# Designing a helical minibinder for a Clp protease N-terminal domain

How does a small protein grip a surface that is partly oily and heavily charged? The target, a Clp protease N-terminal domain-containing protein from Streptomyces acidiscabies, offers a hydrophobic patch bordered by arginines and other polar residues. A binder has to cover that patch while accommodating the charges around it.

Target sequence: MSEDAVRDVARSIAEARSAGHGEVSAVHVLLSIARHRGTARSLLDAAGADYETVRAALVAGEGGRLGRELPWSREMETILHLSQSLTRKYFNSTHLLGLILDHDEGCVVLLEGCGVQVAALRAAVAAELG

Starting binder sequence: MSLEELEDLFAKILNALLSAMLNEGIDMFEKEAEKSGGKPSEEEEDIFLDLLASTIKKAKDDLYDRFEELKKKLQ

Modelled complex:
Amino acid sequence: MSEDAVRDVARSIAEARSAGHGEVSAVHVLLSIARHRGTARSLLDAAGADYETVRAALVAGEGGRLGRELPWSREMETILHLSQSLTRKYFNSTHLLGLILDHDEGCVVLLEGCGVQVAALRAAVAAELG
Amino acid sequence: MSLEELEDLFAKILNALLSAMLNEGIDMFEKEAEKSGGKPSEEEEDIFLDLLASTIKKAKDDLYDRFEELKKKLQ
Repeated sequence: MSEDAVRDVARSIAEARSAGHGEVSAVHVLLSIARHRGTARSLLDAAGADYETVRAALVAGEGGRLGRELPWSREMETILHLSQSLTRKYFNSTHLLGLILDHDEGCVVLLEGCGVQVAALRAAVAAELG
Repeated sequence: MSLEELEDLFAKILNALLSAMLNEGIDMFEKEAEKSGGKPSEEEEDIFLDLLASTIKKAKDDLYDRFEELKKKLQ
């Protein structure tokens, strides 16, 4: 994983804690991608899925921090496993976004609820990855 | 154990280490911010997370290289 992808995963923990959620899921990684300048954020912005839009769609948890060691969601474990099995040094935030769209139906539903054309976003990701 | 099973196990080990390093690093940062009587600014948190990610990426690359060496020895 490149440094930008590691940063997205790192911030996703902070995003889950801030939301008061009991696990780190792909939506928290999506928020992290939307937060940092880069190609993956640009693809989200073009699709209408900026940080504030996605954050506004997120349902708040029971509050505060539930603990310092949040588990990964099942889907997030699959995504992280694939990121390591695909570990050539070229796994970046755009690859991570692609895995989210392919493996986390909850994120797809959330994005569609925001008015995002997910098929078009998938195509843009695929075009960027070659 | 097959090569595929060994690679799967290594990916799980890397993910477990990644999770532990990130959680401990974030916990330490938040505890230090609490000692200062406040919450870190968004900018301070971003700088810390960038440094943490850079450090973790270097450690992960080193572990990946060592795993590749181990795989060669088991052939």

All structures and outcomes here are computed by a model, not measured.

The binder has two helices. The first lies across the target's V9, A10, I13, W72 and L80. The second covers the target's V6 and presents acidic side chains to its R7, R11 and R35. Each design is built from, and compared with, the best design so far, and position numbers in substitutions always refer to the binder.

## The hydrophobic patch and its borders

The first design combines D to Q at position 8, E to W at position 42 and A to Y at position 53, and it comes out far behind in the prediction. Originally, D8 hydrogen-bonds to the target's H81, E42 forms a salt bridge with its R35, and A53 nestles against its V6 and R7. The model cannot place the altered binder reliably. Crowding by tyrosine and loss of the salt bridge are both plausible causes.

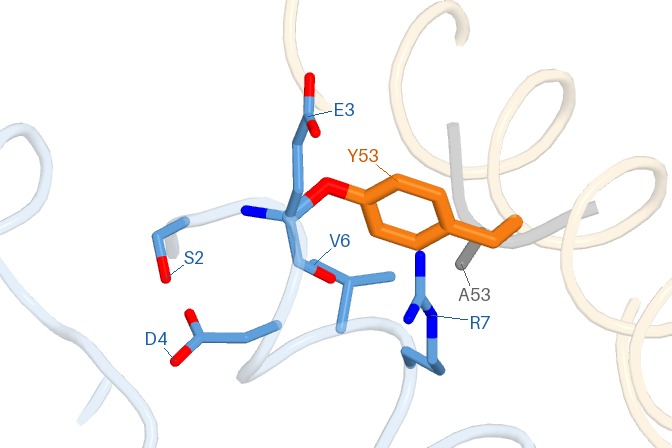
A to Y at position 53 near the target's E3, V6 and R7, with the old side chain in gray, the new one in orange and target residues in blue. Here and below, any dashes link polar atoms that lie close in one sampled model; the discussion ignores those that don't recur across predictions.

With D to E at position 8 and L to I at position 22, the prediction is essentially unchanged. The longer glutamate gives up the hydrogen bond to the target's H81, while isoleucine touches the target's V9, A10 and I13 just as leucine does. That hydrogen bond appears dispensable, and the starting design stays in place.

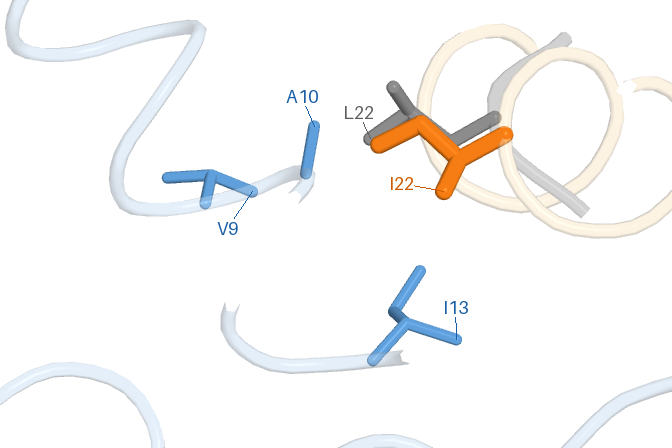
L to I at position 22, with the target's V9, A10 and I13.

Y to W at position 64 also comes out level in the prediction. Tyrosine makes no lasting contact, and the larger indole ring only grazes the target's Q84 and R88, apparently too lightly to matter.

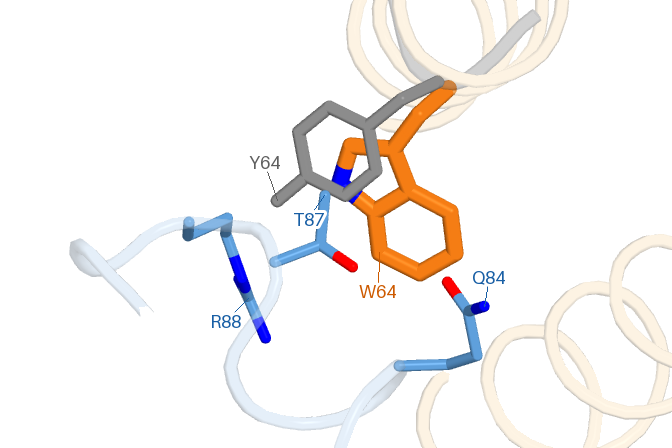
Y to W at position 64, with the target's Q84, T87 and R88.

Pairing L to V at position 18 with A to D at position 53 makes the binder less likely to bind, by the model. L18 merely brushes the target's V9, whereas A53 sits snugly against its V6 and R7. No dependable arrangement emerges for the new design. Burying a carboxylate beside valine could be costly even with an arginine nearby, though shortening the side chain at position 18 may contribute.

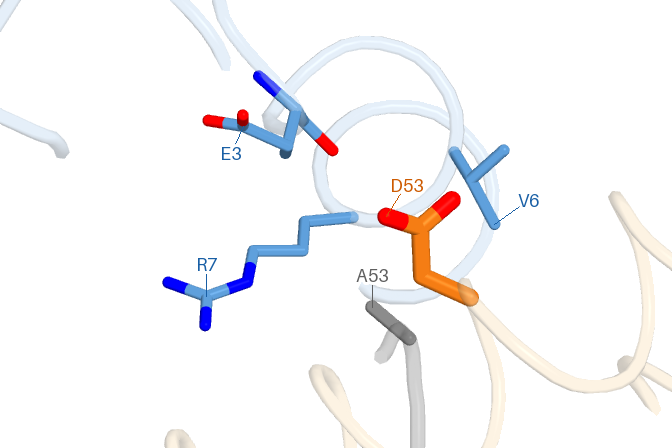
A to D at position 53, with the target's E3, V6 and R7.

## The target's N-terminus and the region around Q84

The next design joins K to S at position 57 with Y to W at position 64 and comes out far ahead in the prediction. The long lysine lies against the target's S2 and E3. Serine instead hydrogen-bonds to the backbone of the target's M1 and touches its E3 and V6. W64 now hydrogen-bonds to the target's Q84 and rests against Q84 and R88, while the binder's E7 gains a salt bridge to R88 and its D61 reaches the target's K89.

Because tryptophan alone makes no difference, serine is implicated, either by itself or in cooperation with it. A shorter side chain may let the helix settle closer. This becomes the best design so far, and both substitutions carry forward.

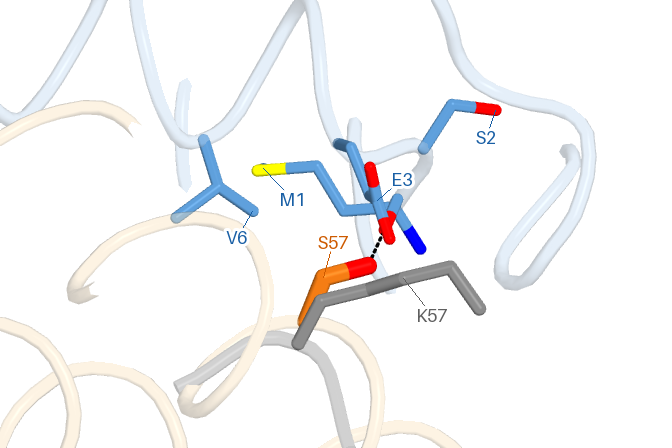
K to S at position 57, with the target's M1, S2, E3 and V6.

M to G at position 28, A to G at position 33 and S to A at position 54 together leave the binder about as likely to bind, by the model. The first two positions make no sustained contact before or after. Alanine at 54 still touches the target's E3 but cannot hydrogen-bond to it, and the binder's D46 loses its salt bridge to the target's R35. These losses seem tolerable, but the design is not kept.

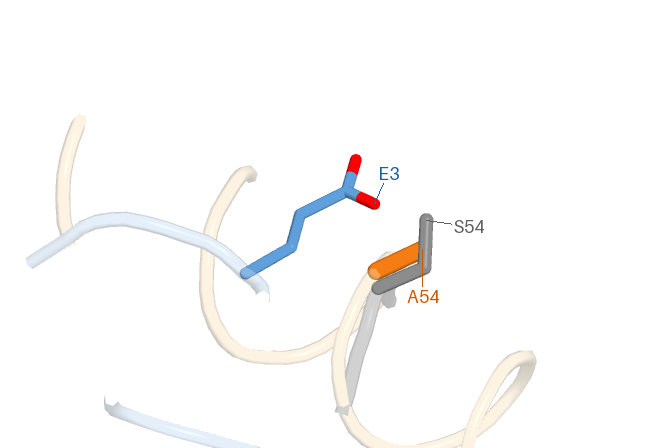
S to A at position 54, with the target's E3.

A design with N to S at position 15, D to T at position 50 and A to L at position 53 falls far behind in the prediction. N15 normally hydrogen-bonds to the target's Q84 and L80 backbone, D50 pairs with its R7, and A53 fits against its V6 and R7. The model finds no convincing complex after the changes. Serine may be too short, threonine lacks the charge, and leucine may be too bulky. Every replacement of A53 has accompanied a setback, which suggests a tight space, but none is tested alone.

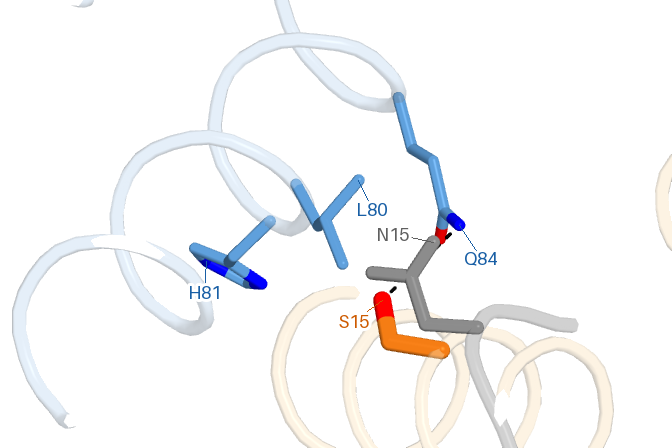
N to S at position 15, with the target's L80, H81 and Q84.

## Around the target's I13 and R17

I to V at position 26 makes the design far less likely to bind, by the model. Valine still touches the target's I13, and the only contact lost is a distant one, between the binder's D61 and the target's K89. The contacts do not explain so large a drop. One possibility is that isoleucine's extra carbon fills space needed to seat the helix.

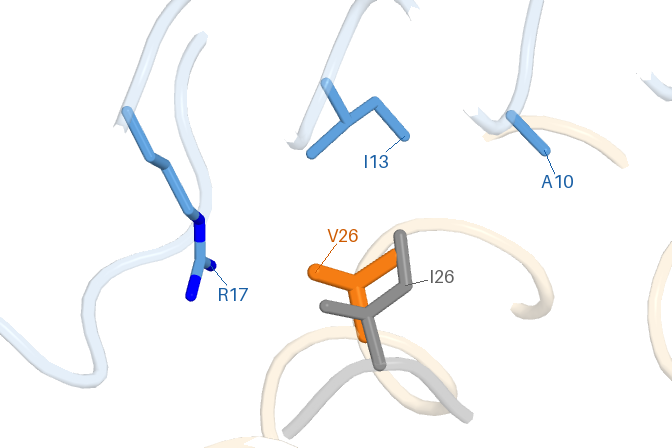
I to V at position 26, with the target's A10, I13 and R17.

The prediction hardly moves for D to N at position 27. Aspartate forms a salt bridge with the target's R17 and touches its G67, whereas the neutral amide hydrogen-bonds to R17. A negative charge seems unnecessary here, and the best design so far is unchanged.

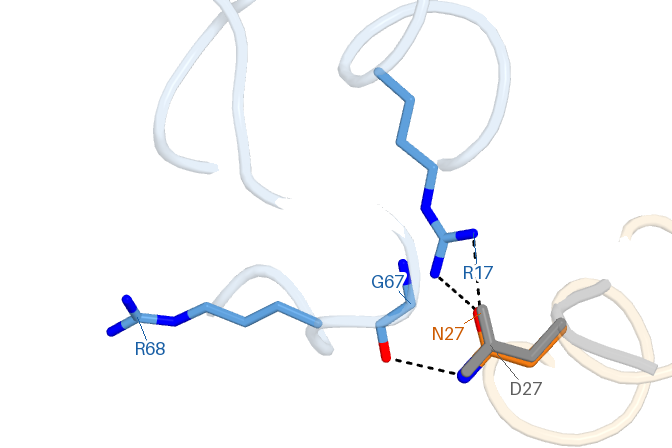
D to N at position 27, with the target's R17, G67 and R68.

## Across the two binder helices

With K to M at position 60, the design comes out ahead in the prediction. Lysine hydrogen-bonds to the target's Q84, while methionine barely reaches it, so the direct contacts do not account for the gain. Perhaps removing a positive charge helps near this arginine-rich surface, or methionine is easier to shield from water. M60 joins the best design so far.

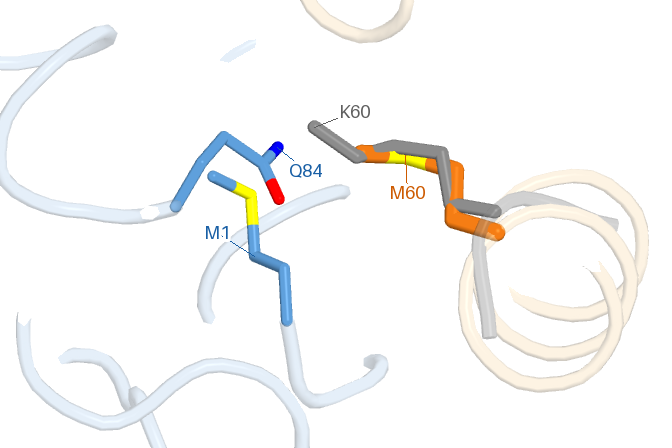
K to M at position 60, with the target's M1 and Q84.

L to V at position 22 together with N to H at position 23 produces a tie in the prediction. Valine loses the target's V9, keeps A10 and I13, and picks up W72. Histidine gives up asparagine's hydrogen bond to the target's R17, keeps E69, touches I13 and W72, and hydrogen-bonds to the target's L70 backbone. Gains and losses may cancel, and neither substitution is kept.

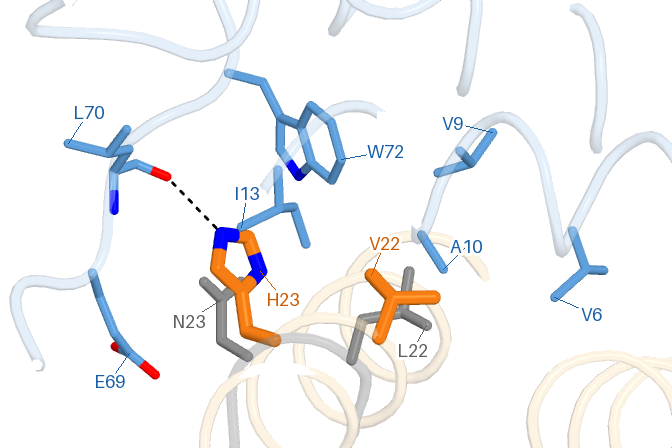
L to V at position 22 and N to H at position 23, with the target's V9, A10, I13, E69, L70 and W72.

After A to G at position 16, the binder is about equally likely to bind, by the model. Neither residue engages the target. Glycine generally destabilizes helices, but no cost is apparent here, and alanine stays.

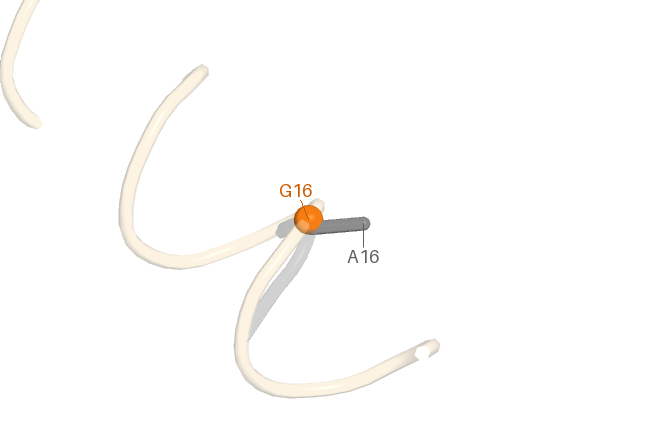
A to G at position 16, with no target residue close enough to be drawn.

L to A at position 70 likewise neither leads nor trails in the prediction. This binder position is out of contact in both forms. Elsewhere, contacts from the binder's L14 to the target's Q84 and from its D50 to R7 disappear without evident consequence. Leucine is retained.

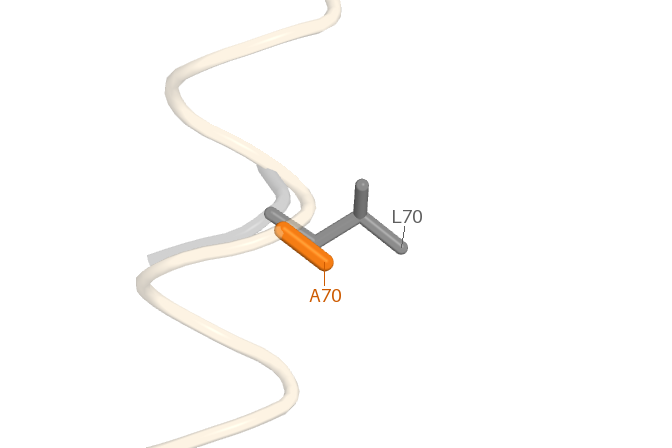
L to A at position 70, with no target residue close enough to be drawn.

## The first binder helix and the target's R68 to W72 loop

Combining K to Q at position 12, L to M at position 18 and D to Y at position 27 makes the design more likely to bind, by the model. Glutamine largely withdraws from the target's H81, which lysine touches, and methionine preserves leucine's contact with the target's M1. Tyrosine trades the salt bridge to the target's R17 for contact with its R68, and aromatic rings often lie favorably against arginine. Nearby, the binder's E24 gains a salt bridge to R68, and its N23 exchanges a hydrogen bond to R17 for one to the target's L70 backbone. Closer engagement of this loop may explain the gain, although no single substitution can be credited. All three enter the best design so far.

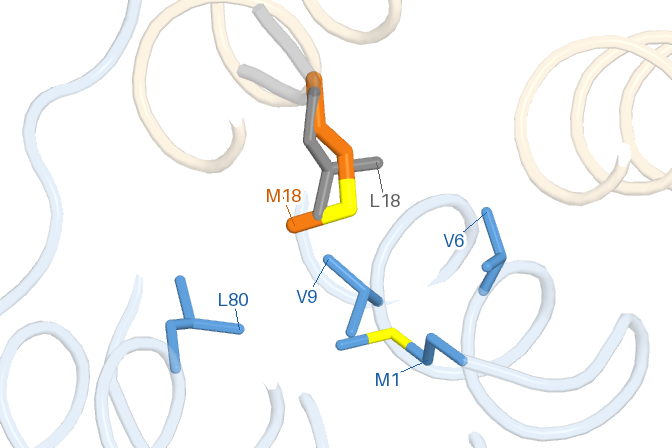
L to M at position 18, with the target's M1, V6, V9 and L80.

Q to K at position 12, N to H at position 23 and Y to N at position 27 put the design behind in the prediction. Lysine regains the target's H81, and histidine adds its W72 to the existing contacts. N27 still touches the target's R68 and hydrogen-bonds to its backbone and to R17, while the binder's E30 fits less closely against R17. The new hydrogen bonds may not compensate for losing the ring or restoring a positive charge.

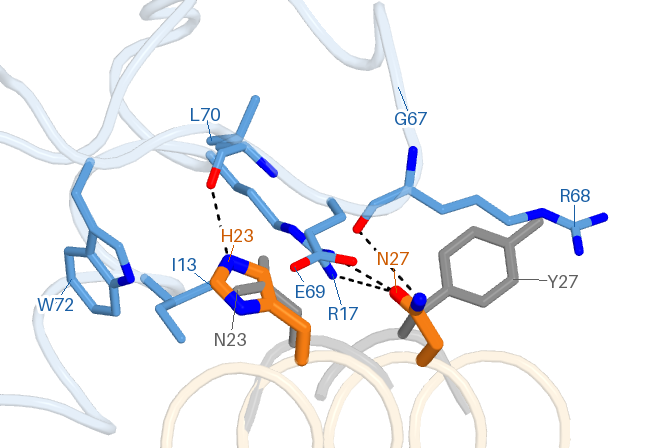
N to H at position 23 and Y to N at position 27, with the target's I13, R17, R68, E69, L70 and W72.

A to T at position 11, L to V at position 22 and Y to W at position 27 yield a design less likely to bind, by the model. Threonine adds the target's H81 to alanine's contact with Q84, and valine again loses the target's V9. Tryptophan spans the target's R17 and R68, but the binder's E30 loses its salt bridge to R17. The larger ring may displace that pairing, though the other substitutions could share the responsibility.

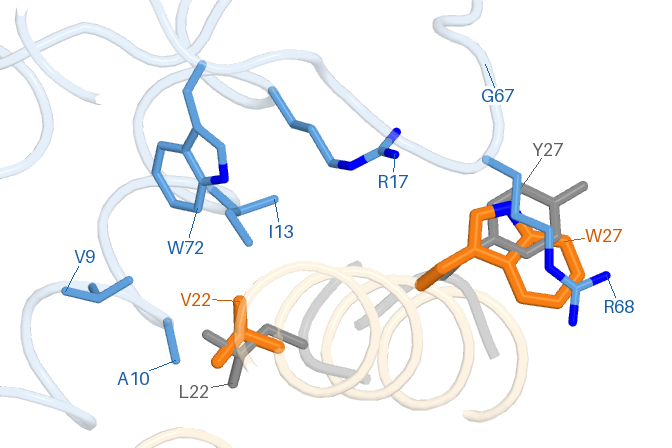
L to V at position 22 and Y to W at position 27, with the target's V9, A10, I13, R17 and R68.

With S to D at position 19 and E to I at position 68, the design lands far behind in the prediction. Aspartate keeps serine's contact and hydrogen bond with the target's W72 but brings a negative charge close to its E69. Isoleucine abandons the salt bridge to the target's R88, and the binder's W64 loses its hydrogen bond to the target's Q84. Repulsion and lost attraction probably both matter, although their shares cannot be separated.

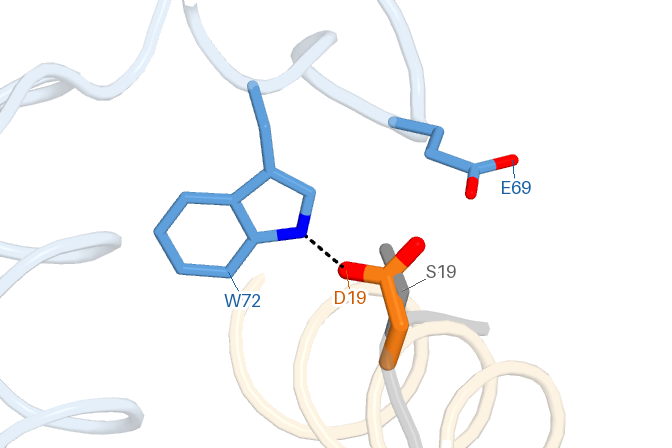
S to D at position 19, with the target's E69 and W72.

## What the target wants from a binder

The best design overall carries Q12, M18, Y27, S57, M60 and W64. It comes out far ahead of the start in the prediction, with a confidently modelled interface.

Final binder sequence: MSLEELEDLFAQILNALMSAMLNEGIYMFEKEAEKSGGKPSEEEEDIFLDLLASTISKAMDDLWDRFEELKKKLQ

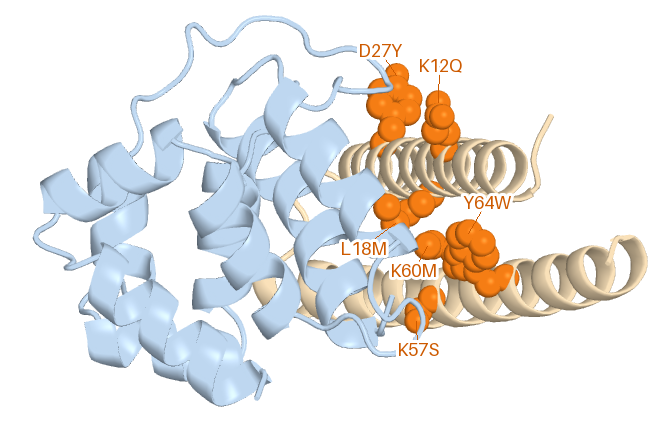
The final complex, with the target in pale blue, the binder in pale orange and side chains that differ from the start as orange spheres.

The predictions favor a closely fitted hydrophobic center. The binder's L22 and I26 cover the target's V9, A10 and I13, while its A53 and I56 cover V6. Position 22 tolerates isoleucine, but position 26 has the clearest requirement, since shortening it to valine is enough to cause a large predicted loss.

Around that center, the predictions favor neutral polar side chains: N15 at the target's L80 and Q84, S19 at its W72, N23 at its L70 backbone, and a small S57 at its N-terminus. Methionine is preferred to lysine at position 60. At the edges, the binder's Y27 and W64 lie against the target's R68 and R88, although both gains come in combination with other substitutions. Acidic binder residues complete the rim, with E24 facing R68, E30 facing R17, E42, E45 and D46 facing R11 or R35, E7 and E68 facing R88, and D65 facing K89.

With less certainty, because these changes are tested in groups, the predictions argue against bulk or charge at position 53, shortening N15, placing an acid beside the target's E69, and removing the acidic partners of its R7, R35, R88 or, at position 30, R17. They favor side chains that suit their surroundings in size and charge over those that simply add contacts.